The target is the probable chemoreceptor glutamine deamidase CheD from Halobacteria.

Target sequence: MKTFTSTPDDAPGPERLLVGVSNYVVGTGEQTLVAYGLGACVSVVLYDESAGVGGVTHAMLPKQPRSGGMPGKYVDTSIESLLRDCVGSGAGFGDVEATIVGGATIFELKDLAAGAGERNVEAAREQLDALDVPVVAEAVGGEAGRTVELDVATGTVTVSTADGETEVL

Starting minibinder sequence: PEVKTRFENEFAIVDVVAAVKDGKTYYDVVLVYEDENGDEHEYFKDTNTAFRSLAEAEQVARDFFEQVKEIIEAHRAEQ

All structures and effects described here are computed predictions, with no binding measurements behind them.

## Trial 1: E70T

The binder's helix residue Glu70 touches target Met60 and forms a salt bridge with target Lys73. What does E70T do?

It is predicted to stabilize the complex. Thr70 gives up the salt bridge and rests against target Met60 and Leu61, which may prefer a compact, uncharged neighbor. This variant becomes the parent sequence, the basis for comparison and further mutation.

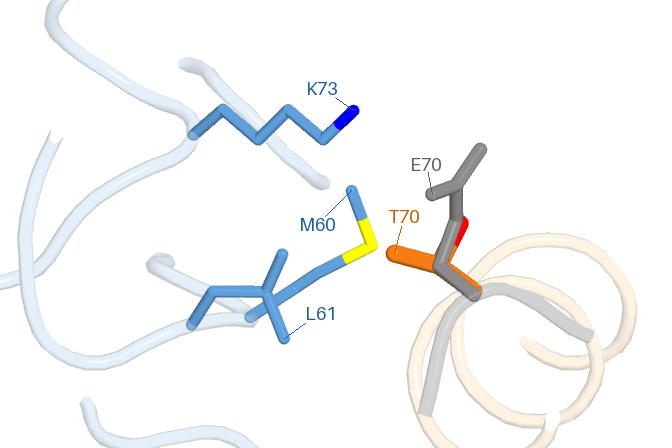
E70T, with the old side chain gray, the new one orange, and target Met60, Leu61 and Lys73 blue. In every panel, a dashed line is a polar contact in that particular model; a bond that most other predictions lack is treated as absent in the text.

## Trial 2: R52K and I72K

The binder's loop residue Arg52 touches target Thr7, and its backbone hydrogen-bonds to target Thr5. Its helix residue Ile72 has no steady contact. What if both become lysine?

The pair is predicted to destabilize the complex and is dropped. The binder cannot be placed reliably, so contacts offer no explanation, and neither mutation can be singled out.

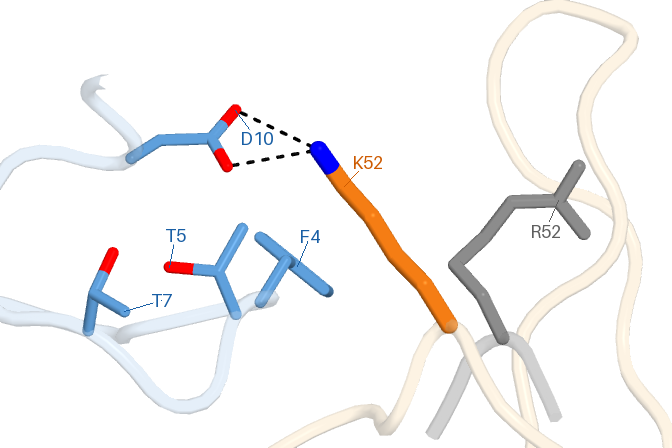
R52K with target Phe4, Thr5, Thr7 and Asp10.

## Trial 3: F44V

Phe44, on the binder's fourth strand, lies against target Ile106, Ala144 and Gly145. How does F44V fare?

Predicted stability is about the same, and Phe44 stays. Valine makes no steady target contact, and it is unclear why that loss costs so little.

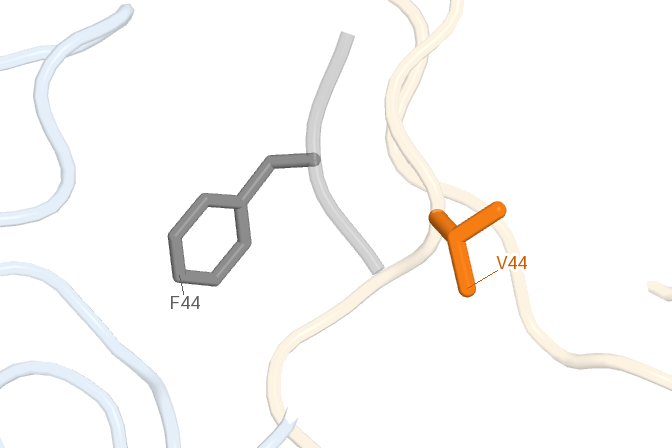
F44V, with the old binder overlaid on the new pose and no target residue near enough to draw.

## Trial 4: Y33K and Y43A

On the binder's strands, Tyr33 has no steady target contact, while Tyr43 grazes target residues Ile106 through Leu109. What follows from Y33K with Y43A?

Together they are predicted to stabilize the complex, and both enter the parent sequence. Lys33 forms a salt bridge with target Glu108, Ala43 touches that same glutamate, and binder Phe64 meets target Ile106. Charge pairing and reduced bulk may both help, but their effects cannot be separated.

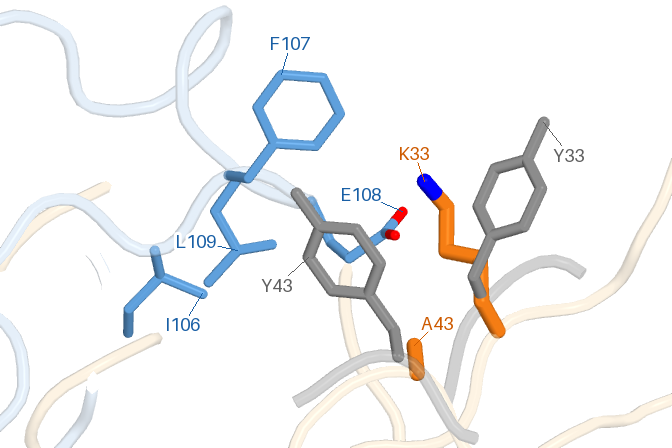
Y33K and Y43A with target Ile106, Phe107, Glu108 and Leu109.

## Trial 5: T70V

Binder Thr70 contacts target Met60 and Leu61. Does exchanging its hydroxyl for a methyl group matter?

T70V leaves predicted stability essentially unchanged, so threonine remains. Valine touches the same residues, suggesting that a small, branched shape matters more than the hydroxyl.

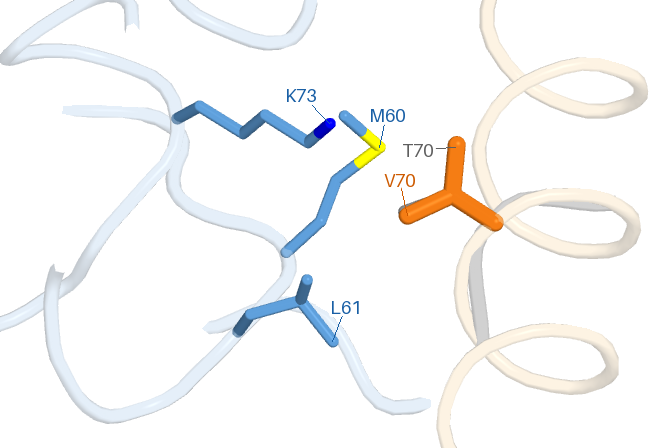
T70V with target Met60, Leu61 and Lys73.

## Trial 6: F44Y

Binder Phe44 now sits against target Ile106 and Gly145. What happens when F44Y adds a hydroxyl?

The mutation is predicted to stabilize the complex and is carried forward. Tyr44 keeps target Ile106, reaches target Ala162 and hydrogen-bonds to the Gly145 backbone. That bond, unavailable to the side chains of phenylalanine and valine, plausibly outweighs contacts lost at binder Ala43, Phe64 and Ile71.

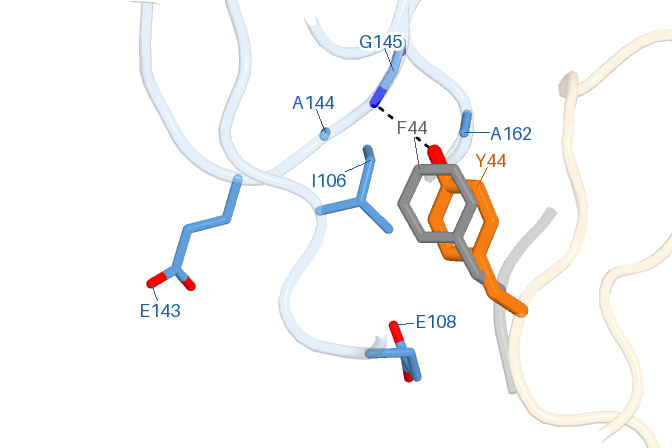
F44Y with target residues including Ile106, Gly145 and Ala162.

## Trial 7: Q59T

Gln59, on the binder's helix, leans on target Leu18. What is the effect of Q59T?

Little change in stability is predicted, and the parent sequence stands. The shorter threonine only brushes Leu18, while contacts gained and lost elsewhere may offset one another.

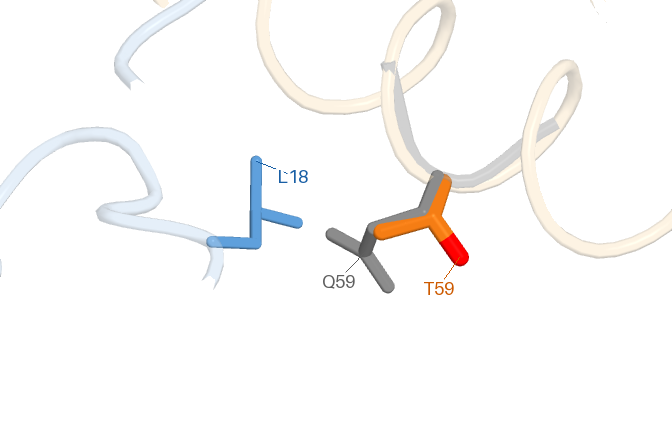
Q59T beside target Leu18.

## Trial 8: A50L

Ala50, on the binder's fifth strand, touches target Lys2 and Phe4 and pairs backbone to backbone with target Thr3 and Thr5. How does A50L compare?

The complex is predicted to be about as stable as before, and alanine is retained. Leu50 has no steady target contact, so the contacts do not account for the neutral result.

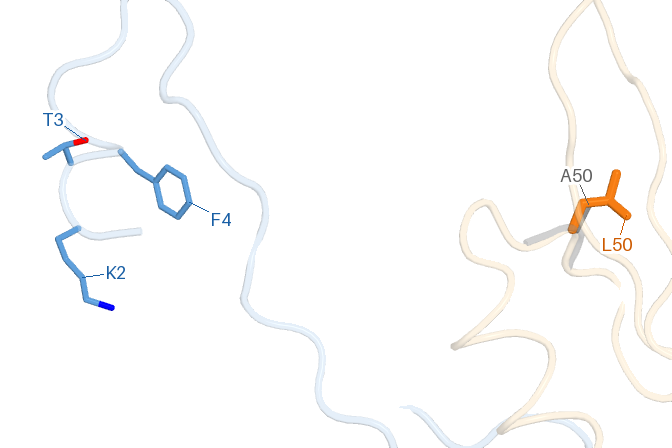
A50L with target Lys2, Thr3 and Phe4.

## Trial 9: V60M

The binder's helix residue Val60 rests on target Tyr36. What does the longer side chain of V60M bring?

It is predicted to destabilize the complex, so valine stays. Methionine still touches Tyr36, but binder Asp28 loses its salt bridge to target Lys2, and binder Asn48 its hydrogen bond to target Met1. Although other contacts form, the added length may shift the binder unfavorably.

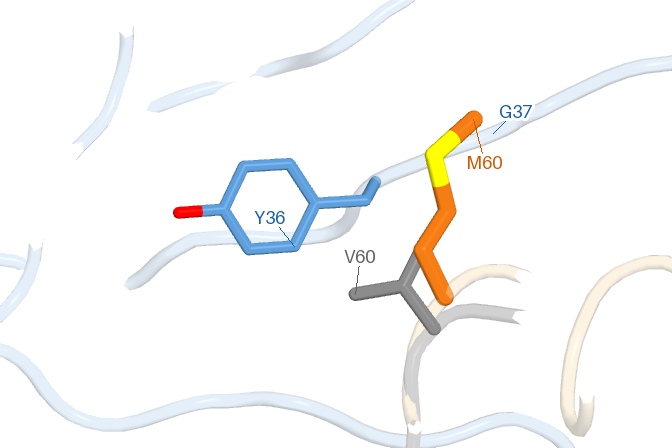
V60M with target Tyr36 and Gly37.

## Trial 10: E66R

Glu66, on the binder's helix, contacts target Val21 and Met60. What if E66R reverses its charge?

The reversal is predicted to destabilize the complex and is set aside. Arg66 only skims target Val21, Ser22 and Met60. Looser packing here may be responsible, despite contacts gained elsewhere.

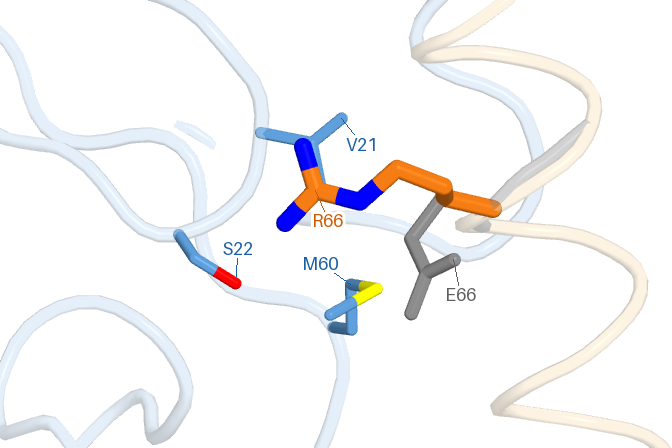
E66R with target Val21, Ser22 and Met60.

## Trial 11: D46P

Asp46, in a binder loop, lightly touches target Gly37 and Ala162. How does the complex respond to D46P?

Proline is predicted to stabilize it and joins the parent sequence. Pro46 makes only glancing contact with target Gly37, Gly145, Arg146 and Ala162, while binder Phe64 regains target Ile106. The benefit may come from stiffening the loop or removing its charge at this position.

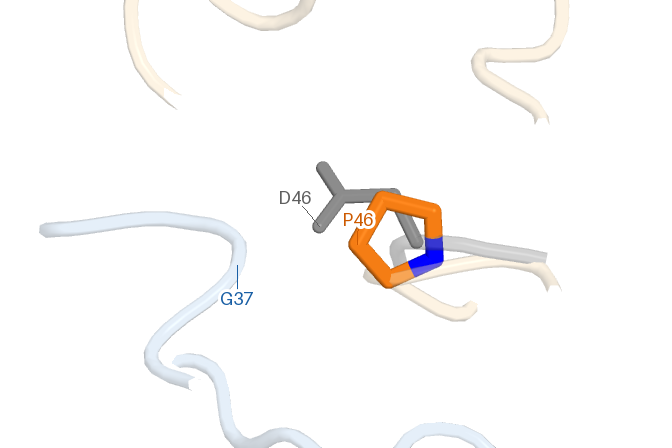
D46P beside target Gly37.

## Trial 12: L31E

Leu31, on the binder's third strand, meets target Leu109. What comes of introducing a charge with L31E?

Predicted stability hardly moves, and leucine is kept. Glu31 sits near the like-charged target Glu108, and binder Lys33 loses a hydrogen bond to that residue's backbone. New contacts from binder Asp63, Gln67 and Ile71 may compensate.

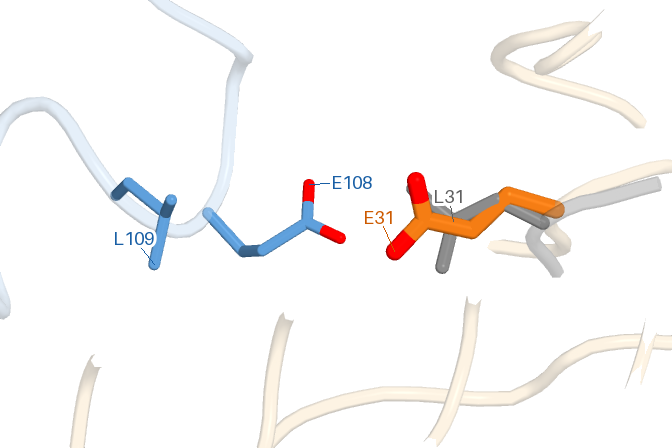
L31E with target Glu108 and Leu109.

## Trial 13: L31F

With binder Leu31 still against target Leu109, does the aromatic ring of L31F make a difference?

No clear effect on stability is predicted, so the parent sequence is unchanged. Phe31 preserves the Leu109 contact, apparently doing the same job, while the binder trades some contacts along the target's N-terminal segment.

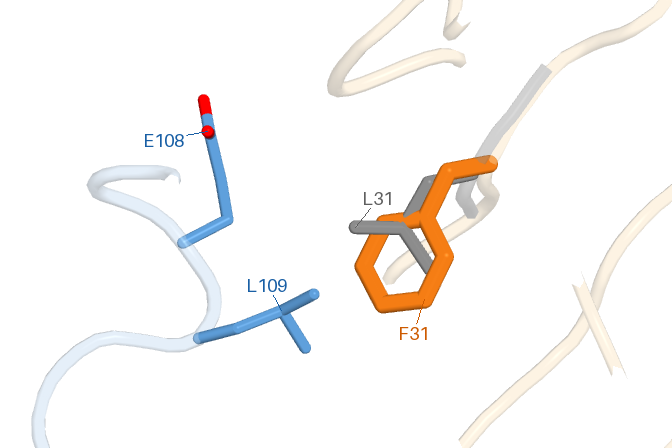
L31F with target Glu108 and Leu109.

## Trial 14: N48Y

The binder's loop residue Asn48 hydrogen-bonds to the backbones of target Met1 and Thr3 and touches target Lys2 and Ala162. What does N48Y do?

It is predicted neither to stabilize nor to destabilize the complex appreciably, and is not adopted. Tyr48 loses those bonds and lies against target Ala162 and Gly164. This packing, with a new hydrogen bond from binder Asp63 to target Val21, may balance the losses.

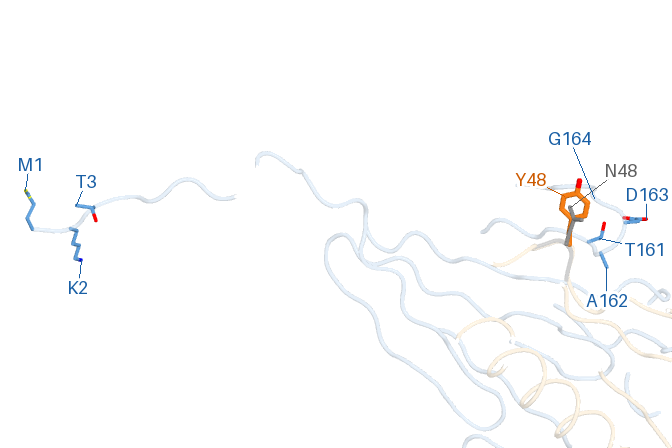
N48Y with target residues including Met1, Thr3, Ala162 and Gly164.

## Trial 15: D63L

Asp63, on the binder's helix, sits against target Gly20 and Val21. How does the nonpolar replacement D63L fare?

It is predicted to destabilize the complex greatly, and aspartate stays. Leu63 keeps both contacts and adds target Leu18, but binder Glu66 loses target Met60. Aspartate hydrogen-bonds to the Val21 backbone in some variants, so this site may prefer a polar group. The parent sequence lacks that bond, however, leaving the size of the effect unexplained.

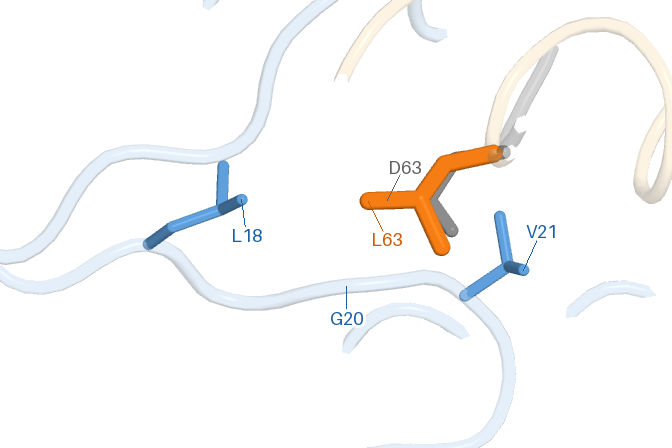
D63L with target Leu18, Gly20 and Val21.

## The resulting design

The best design carries Y33K, Y43A, F44Y, D46P and E70T. Together they are predicted to stabilize the complex greatly relative to the start, and the interface is modelled with confidence.

Final sequence: PEVKTRFENEFAIVDVVAAVKDGKTYYDVVLVKEDENGDEHEAYKPTNTAFRSLAEAEQVARDFFEQVKTIIEAHRAEQ

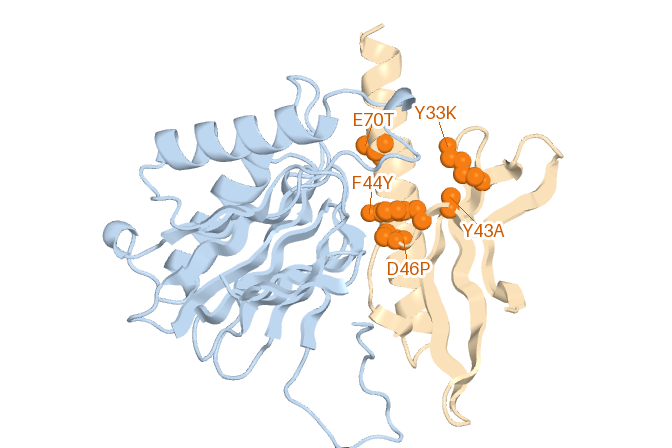
The final complex, with the target pale blue, the binder pale orange and side chains that differ from the start as orange spheres.

## What the predictions favor

Along the binder's helix, the predictions favor valine at 60 against target Tyr36, aspartate at 63 and glutamate at 66 near target Val21, and a small, branched, uncharged residue at 70 against target Met60 and Leu61. Binder Gln67, untested here, hydrogen-bonds to the target backbone at Gly37 and Gly39 through Cys41.

On the binder's sheet and loops, they favor tyrosine at 44 to reach the target's Gly145 backbone, proline at 46, and lysine at 33 combined with alanine at 43 beside target Glu108. Binder residues 48 to 52 hold the target's N-terminal segment through backbone hydrogen bonds, though positions 48 and 50 tolerate the replacements tried, as do 31 and 59.

The predictions argue against methionine at binder position 60, arginine at 66, the lysine pair at 52 and 72, and above all leucine at 63.